Side-chain recognition between a minibinder and a putative pre-16S rRNA nuclease

The target was a bacterial protein annotated as a putative pre-16S rRNA nuclease. Its binding site combined strands and loops with a neighbouring helical surface, and an 81-residue minibinder lay against it through the binder's second and third helices.

Target sequence: MRIMSLDYGDKRIGVAVSDEQGSIAGPLTVIQRESMKKDLQRINELVETYGVARLVVGLPLNMDGSRGETAAKVEKFVNRLKGRVKVPVVYWDERLTSKIAANTLREANARKTRETGTLDKMAAVIILQSYLDQHD

Starting binder sequence: SLEMYAEAARKFADPKKQKEVQEYWDENKGLLGAPMQIFVDNVKKAGDKIGEPEIQQFVAMWLNFFREFIDDIADIILAEN

Predicted complex (target, then binder):
């Protein structure tokens, strides 16, 4: 099954996609956010274009498992996304990545970037590959 | 393009540009290990399938991803002071 991941942010959404067998992840694209309606429409277009069977959304919980402001924004976005797409939408707990991947994901999420969505796309592919490796 | 990279190479003699590129590397060097390892592991998983069109598209996605960091370096060097 083909799986797609999203790294949700205030300005951009990073997108990664798997191969048809759900084995390898690739960094696909970045959505420059415009409005909730347009953003959800763009995601649904990607789901249809690539024949995606499942969406995986990174959930940035605090290290103690509590939900911060960022996780709450992700959850609000996902609630609306579930009403727009015809495929299951599941969370990936970002704490479940390998040590090196987790450190990279935290640094990418925390620091100011000068790049147009490259770090968002990096986060998305790390999320997706971690999901695929655990659900193999 | 090769012409863009040739111009960047000429401008790289400027110590300000050398410093800016060093700062870019220091900022990004800790980020590149995980994606590179994922790419290498994916190539290993593909095995004999590496020649299949879908897998070649994934290799291209990864090469384009890494190219974005190289292009950032060129953009830093080519930017007006």
């Amino acid at each position: 099954m083909r799986i797609m991941s999203l790294d949700y942010g205030d300005k951009r959404i990073g997108v990664a996609v798997s191969d048809e067998q759900g084995s390898i992840a690739g960094p696909l694209t970045v959505i420059q956010r415009e409005s909730m309606k347009k953003d959800l429409q763009r995601i649904n277009e990607l789901v249809e274009t690539y024949g995606v069977a499942r969406l995986v959304v990174g959930l940035p919980l605090n290290m103690d498992g509590s939900r911060g402001e960022t996780a709450a924004k992700v959850e609000k976005f996902v609630n609306r996304l579930k009403g727009r797409v015809k495929v299951p939408v599941v969370y990936w707990d970002e704490r479940l990545t390998s040590k090196i991947a987790a450190n990279t994901l935290r640094e990418a999420n925390a620091r100011k970037t000068r790049e147009t969505g490259t770090l968002d796309k990096m986060a998305a592919v790390i999320i997706l590959q971690s999901y695929l490796d655990q659900h193999d | 393009s090769l012409e863009m990279y040739a111009e960047a190479a000429r401008k790289f003699a400027d110590p300000k540009k050398q410093k800016e590129v060093q700062e870019y590397w220091d900022e990004n060097k800790g980020l590149l290990g995980a994606p590179m390892q994922i790419f290498v592991d994916n190539v290993k998983k593909a095995g004999d399938k590496i020649g299949e069109p879908e897998i070649q598209q994934f290799v291209a996605m990864w090469l384009n991803f890494f190219r974005e960091f190289i292009d950032d370096i060129a953009d830093i060097i080519l930017a007006e002071n």

Binder helix 2 ran along target Leu119, Met122 and Ile126 toward Ile24. Helix 3 covered the target's Ala25–Leu28 strand and reached Thr118 and Lys121. All structures, and all verdicts of stronger, weaker or unchanged binding, came from computation rather than measurement. Each design was made from and compared with the baseline, the best sequence up to that point.

The first design carried Ile38→Ser in helix 2, where isoleucine had rested against target Ile126 and Gln129. Predicted affinity decreased sharply. Serine only grazed Gln129, suggesting that a small polar group could not replace the nonpolar bulk covering this target helix.

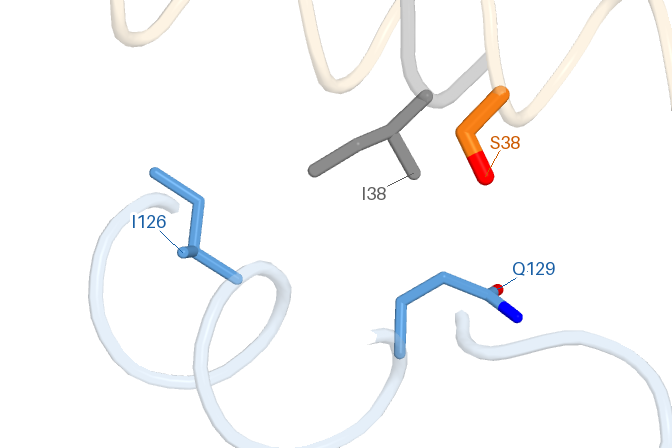
Ile38→Ser is shown with the old side chain in gray, the new one in orange, and target Ile126 and Gln129 in blue. Here and below, any dashes link polar atoms that lie close in one sampled model; some don't hold up in repeat predictions, and the text doesn't count them.

In Asn28→Tyr + Lys45→Tyr + Trp62→Met, the asparagine had hardly reached the target, the lysine had paired with target Asp133, and the tryptophan had hydrogen-bonded to the Ala25 backbone while covering Gly26, Pro27 and Val125. The design ranked far lower. Tyr28 found no stable partner, Tyr45 bonded to target Ser23, and Met62 touched only Pro27. Losing the salt bridge and strand coverage together may have been responsible.

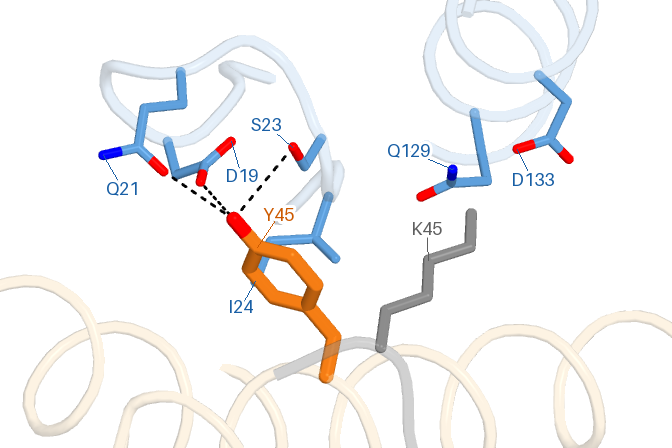
Lys45→Tyr is shown with target Ser23, Ile24, Gln129 and Asp133.

Ala34→Glu + Met61→Asp + Phe65→Ala changed residues that had touched, respectively, target Thr104, the strands around Pro27, and Pro27, Thr118 and Met122. The predicted loss was large. No reliable binding arrangement emerged, so the cost of adding charges and removing nonpolar surface remained only a plausible explanation.

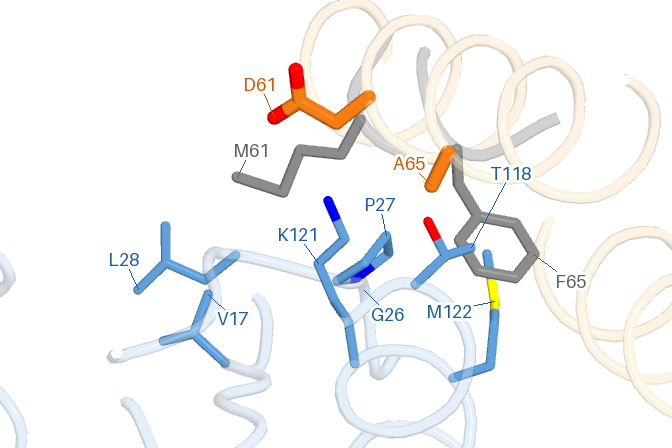
Phe65→Ala and Met61→Asp appear with target Val17, Pro27, Leu28 and Met122.

Pro35→Val + Phe58→Gln + Phe65→Leu replaced a proline beside target Met122, a ring spanning Val17–Asp19 and Ile24–Gly26, and the ring between Pro27 and Met122. This was a better predicted binder, and all three edits entered the baseline. Val35 added target Ile126, Gln58 hydrogen-bonded to the Gly26 backbone, and Leu65 fitted against Pro27, Lys121 and Met122. Removing a helical proline or improving the fit could have helped, but no edit was isolated.

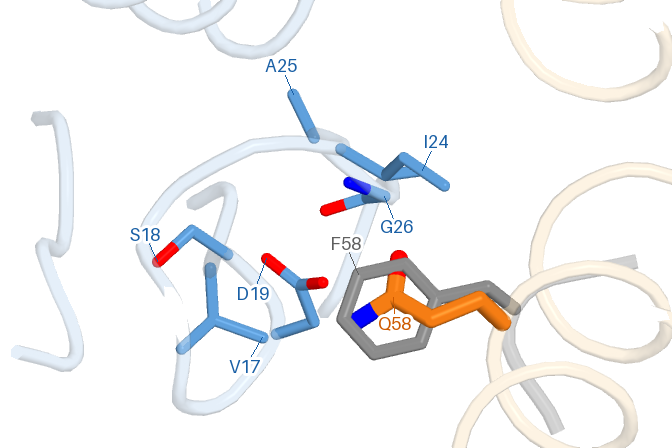
Phe58→Gln is shown against target Val17–Asp19 and Ile24–Gly26.

Gln58→Tyr exchanged the amide bonded to target Gly26 for an aromatic ring. Predicted affinity was essentially unchanged, and glutamine stayed. Tyrosine spread over the strands and hydrogen-bonded to target Arg2 and the Ser18 backbone, apparently an equivalent way of occupying this position.

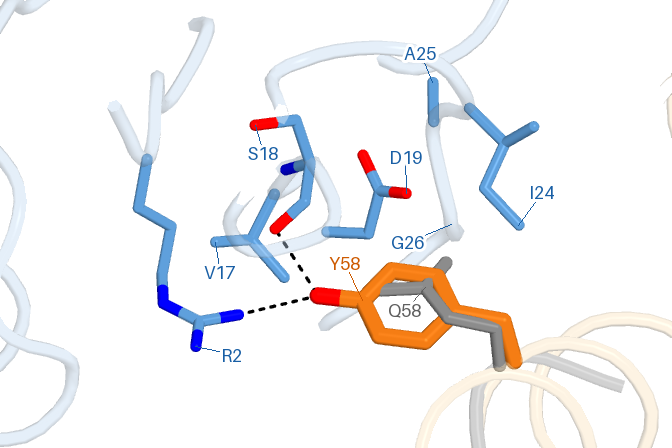
Gln58→Tyr appears with target Arg2, Ser18, Ile24 and Gly26.

Asp41→Glu + Leu65→Phe + Ile70→Arg altered the leucine on target Pro27, Lys121 and Met122, along with two residues lacking stable target contacts. The design was expected to reduce affinity greatly. Phe65 kept those partners and added Thr118, while Glu41 and Arg70 engaged nothing steadily. The contacts did not explain the loss.

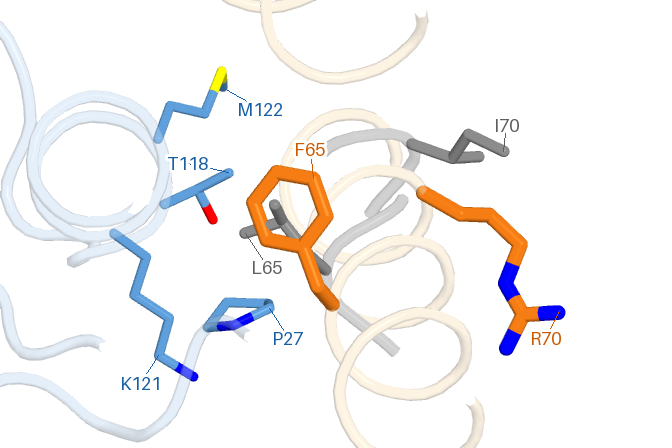
Leu65→Phe and Ile70→Arg are shown with target Pro27, Thr118, Lys121 and Met122.

In Gly30→Gln + Leu31→Ser + Gln58→Ser, the glycine had brushed target Thr104, the leucine had contacted Thr104, Leu119 and Met122, and the glutamine had bonded to Gly26. The combination ranked lower. Gln30 gained a hydrogen bond to target Asn103, but Ser31 retained only Thr104 and Ser58 scarcely reached the strand. The serines were probably too short to replace what was removed.

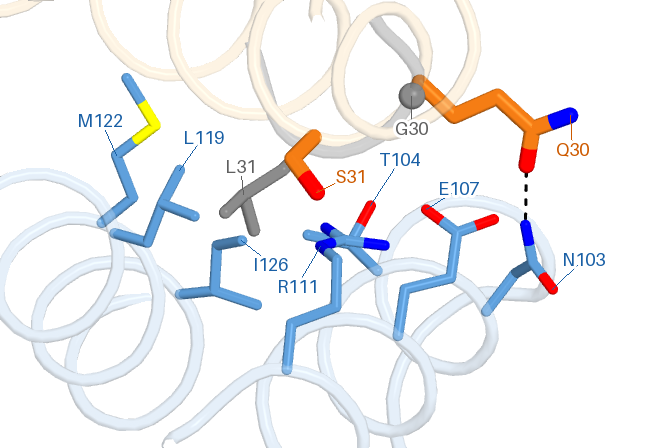
Leu31→Ser and Gly30→Gln appear with target Asn103, Thr104, Leu119 and Met122.

Asn28→Lys put a charge where asparagine had touched target Leu119. Predicted affinity decreased. Lysine kept that contact and formed a salt bridge with target Glu115, so the contacts gave no clear cause, although exposed ion pairs often contribute little.

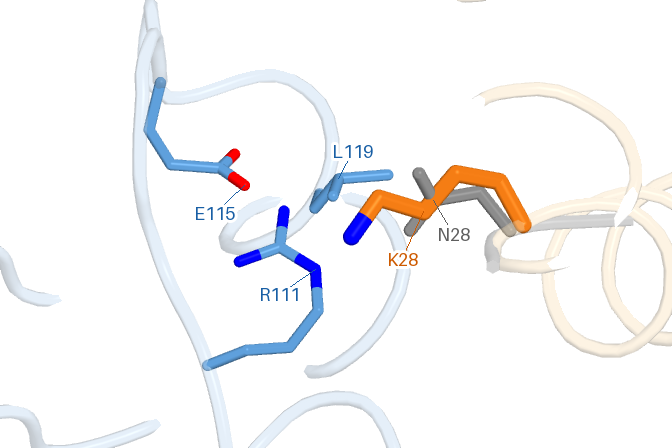
Asn28→Lys is shown with target Arg111, Glu115 and Leu119.

Trp62→Tyr changed the ring that lay on target Ala25, Gly26, Pro27 and Val125 and bonded to the Ala25 backbone. The result was a predicted gain, and Tyr62 joined the baseline. Tyrosine preserved these interactions, while binder Ala34 gained target Ile126 and binder Ile38 gained Val125. Binder Gln58 moved its backbone bond to target Ile24. The smaller ring may have let its neighbours settle closer.

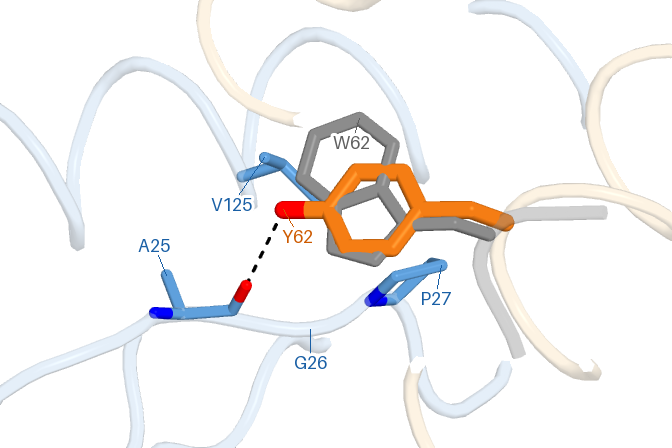
Trp62→Tyr appears against target Ala25, Gly26, Pro27 and Val125.

Asn28→Ile + Val35→Trp + Tyr62→Met edited the contacts with target Leu119, with Met122 and Ile126, and with the Ala25 strand. The design ranked about level and was not adopted. Ile28 stayed on Leu119, Met62 lost the backbone bond, and Trp35 additionally reached target Val125. Extra packing from helix 2 may have offset a weaker hold on the strand.

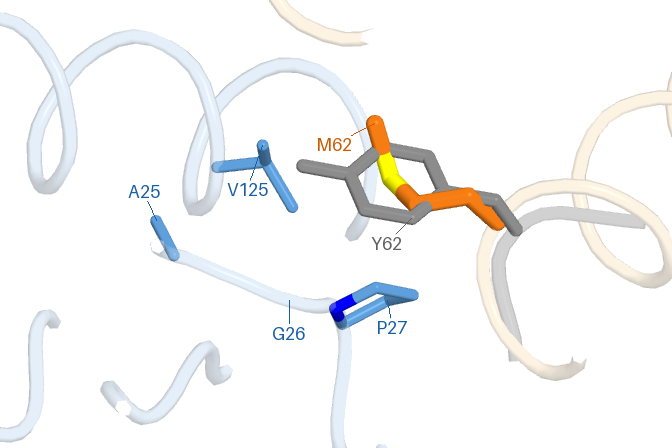
Tyr62→Met is shown with target Ala25–Pro27 and Val125.

In Glu54→Asp + Leu65→Phe + Phe69→Val, the glutamate had paired with target Arg2, the leucine had bridged Pro27 and the Met122 helix, and the phenylalanine had covered Leu119 and Met122. This was a much poorer predicted binder. Asp54 kept the salt bridge and Phe65 most of the packing, but Val69 made only glancing contact. Shrinking position 69 was a likely contributor, though the other edits could not be cleared.

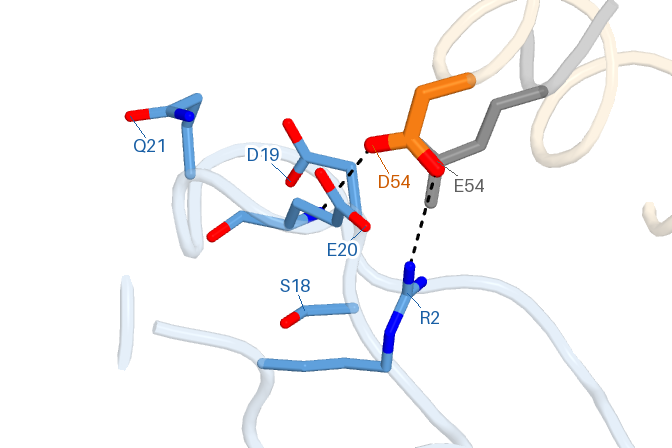
Glu54→Asp appears with target Arg2, Asp19 and Glu20.

Asn42→Val replaced a helix 2 amide that had touched target Ile24 and hydrogen-bonded to Gln129 and the Ala25 backbone. It ranked lower. Valine kept only the Ile24 contact, suggesting that the polar link between target strand and helix was useful.

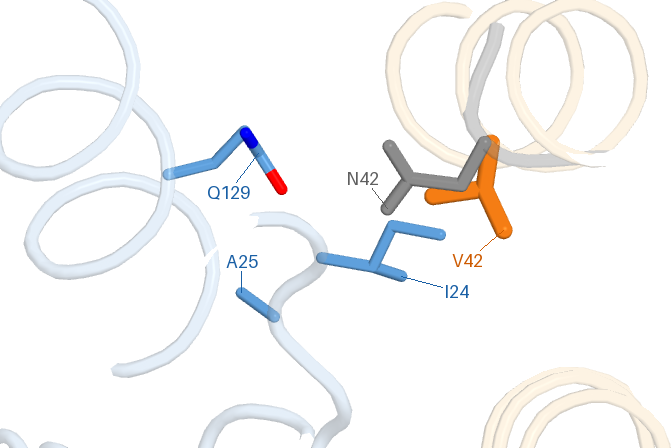
Asn42→Val is shown with target Ile24, Ala25 and Gln129.

Leu31→Asn + Glu54→Gln + Met61→Ser changed the leucine among target Thr104, Leu119, Met122 and Ile126, the partner of Arg2, and the methionine on Pro27 and Leu28. A large predicted loss followed. The binder shifted, leaving Asn31 on target Ile100 and Thr104, Gln54 almost detached and Ser61 on Pro27 alone. Weakening both helices' attachments probably allowed the movement.

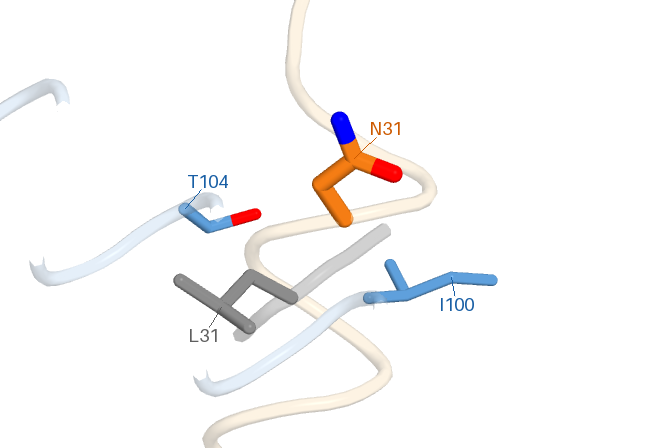
Leu31→Asn appears with target Ile100 and Thr104, with the old binder overlaid on the new pose.

Glu54→Arg reversed a charge that had paired with target Arg2 while sitting beside acidic Asp19 and Glu20. Predicted affinity held roughly steady, and glutamate was retained. Arginine formed a salt bridge with Asp19 and hydrogen bonds with target Gln21 and Ser23. This mixed-charge patch apparently offered partners for either sign.

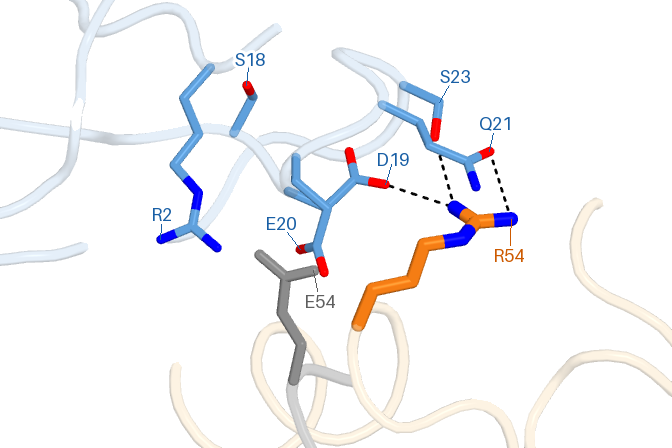
Glu54→Arg is shown with target Arg2, Asp19, Glu20, Gln21 and Ser23.

Phe69→Ile substituted a branched side chain for the helix 3 ring on target Leu119 and Met122. Predicted affinity decreased greatly. Isoleucine touched only Met122, implying that this position needed the ring's reach as well as its hydrophobicity.

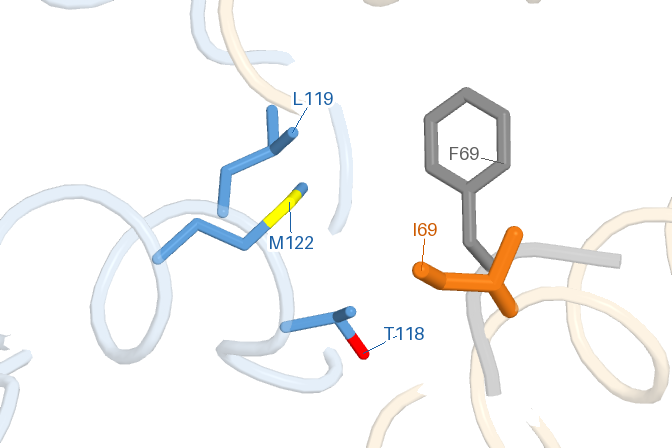
Phe69→Ile appears with target Thr118, Leu119 and Met122.

In Ile38→His + Gln58→His + Glu68→Trp, the isoleucine had contacted target Val125, Ile126 and Gln129, the glutamine had bonded to Ile24, and the glutamate had paired with Lys121. The design ranked far lower. It could not be placed on the target with confidence. A polar group at position 38 may have hurt, as serine had, but the effects were inseparable.

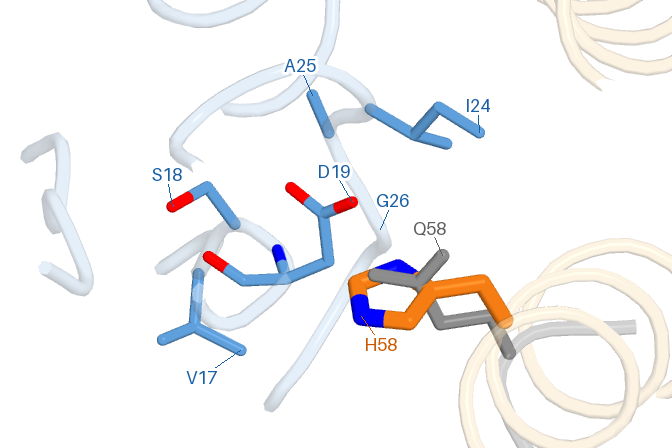
Gln58→His is shown with target Val17–Asp19 and Ile24–Gly26.

Leu31→Arg introduced a charge where leucine had met target Thr104, Leu119, Met122 and Ile126. The edit was expected to reduce affinity. Arginine bonded to the Thr104 and Leu119 backbones and touched Ala108 and Met122, which probably failed to repay the lost nonpolar packing on Leu119 and Ile126.

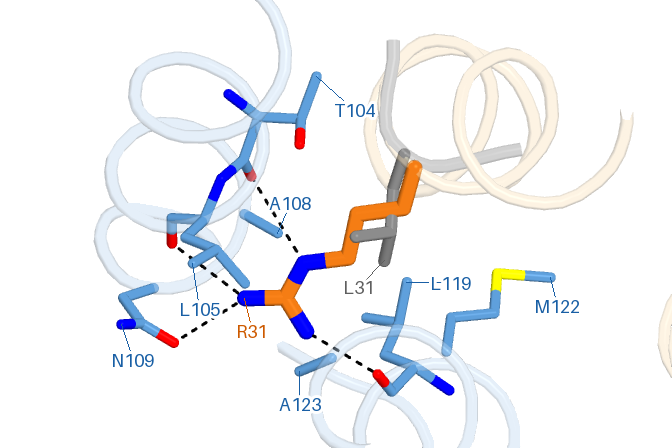
Leu31→Arg appears with target Thr104, Ala108, Leu119 and Met122.

Glu27→Phe + Leu31→Tyr + Asp72→Asn altered the same leucine, a glutamate against target Arg111, and an aspartate bonded to Thr116 and Thr118. It gave a poorer predicted binder. Phe27 reached target Glu107 and Leu119, Tyr31 lay on Ile100, Leu119 and Met122, and Asn72 held only Thr118. Binder Phe69 lost Leu119, so the added rings may have disturbed existing packing.

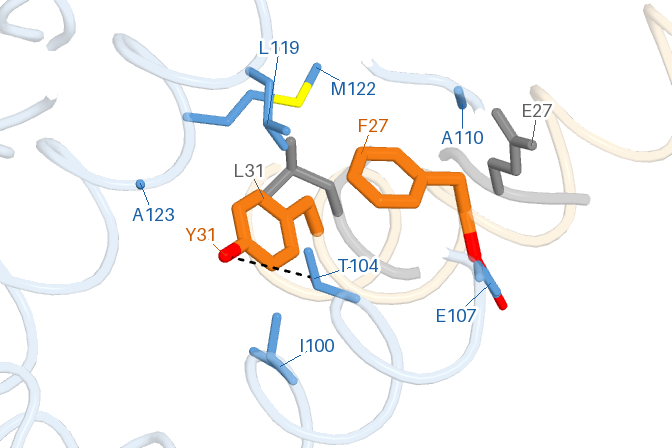
Leu31→Tyr and Glu27→Phe are shown with target Ile100, Glu107, Leu119 and Met122.

Glu27→Tyr + Asn28→Trp + Val35→Tyr placed rings at positions touching, respectively, target Arg111, Leu119, and Met122 with Ile126. The design ranked lower. Tyr27 kept Arg111, Trp28 added target Ala108, and Tyr35 traded Ile126 for Val125. Binder Asn42 lost its bond to target Ala25, hinting that the bulk unsettled the rest of helix 2.

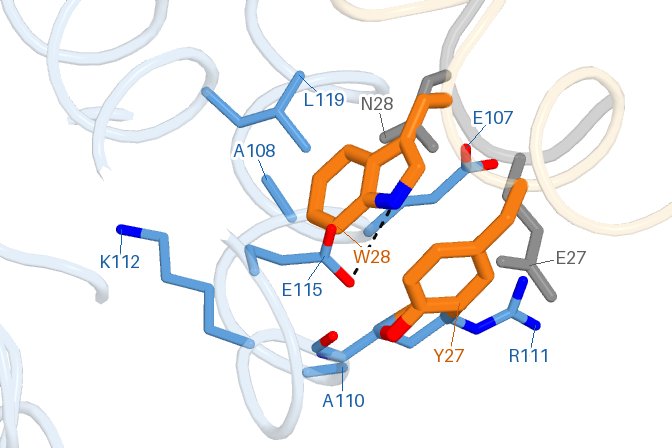
Asn28→Trp and Glu27→Tyr appear with target Ala108, Arg111 and Leu119.

The best design overall carried Pro35→Val + Phe58→Gln + Trp62→Tyr + Phe65→Leu. It was a far better predicted binder than the start, with a confidently modelled interface.

Final binder sequence: SLEMYAEAARKFADPKKQKEVQEYWDENKGLLGAVMQIFVDNVKKAGDKIGEPEIQQQVAMYLNLFREFIDDIADIILAEN

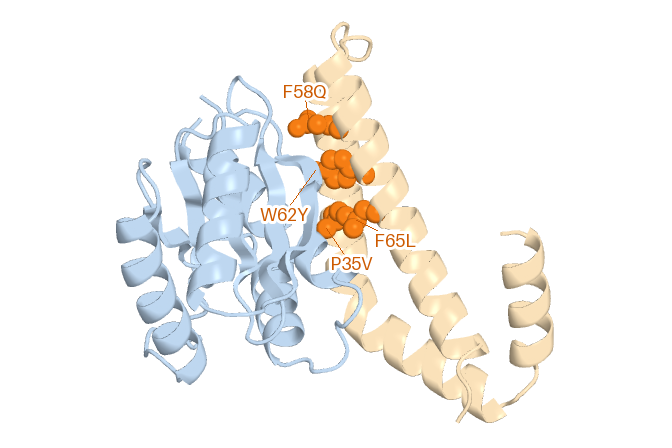
The final complex is shown with the target in pale blue, the binder in pale orange, and side chains differing from the start as orange spheres.

The predictions favored nonpolar cover for the target helix running through Leu119, Met122 and Ile126. Single edits supported binder Leu31, Ile38 and Phe69, the latter two most strongly, while Val35 and Leu65 were favored as part of a group. Along the target strand, the preferred binder residues were Tyr62 and Asn42, each combining packing with a hydrogen bond to the Ala25 backbone. Binder Met61 and the salt bridges from Lys45 and Glu68 appeared worth keeping, though none was tested alone. Position 58 accepted glutamine or tyrosine, and position 54 glutamate or arginine.

The predictions disfavored polar or charged replacements at binder positions 31 and 38, smaller side chains at 69, valine at 42 and lysine at 28. Both combinations restoring Phe65 also ranked far lower. Extra rings, hydrogen bonds and salt bridges brought no dependable predicted gain, especially when established packing was given up to make them.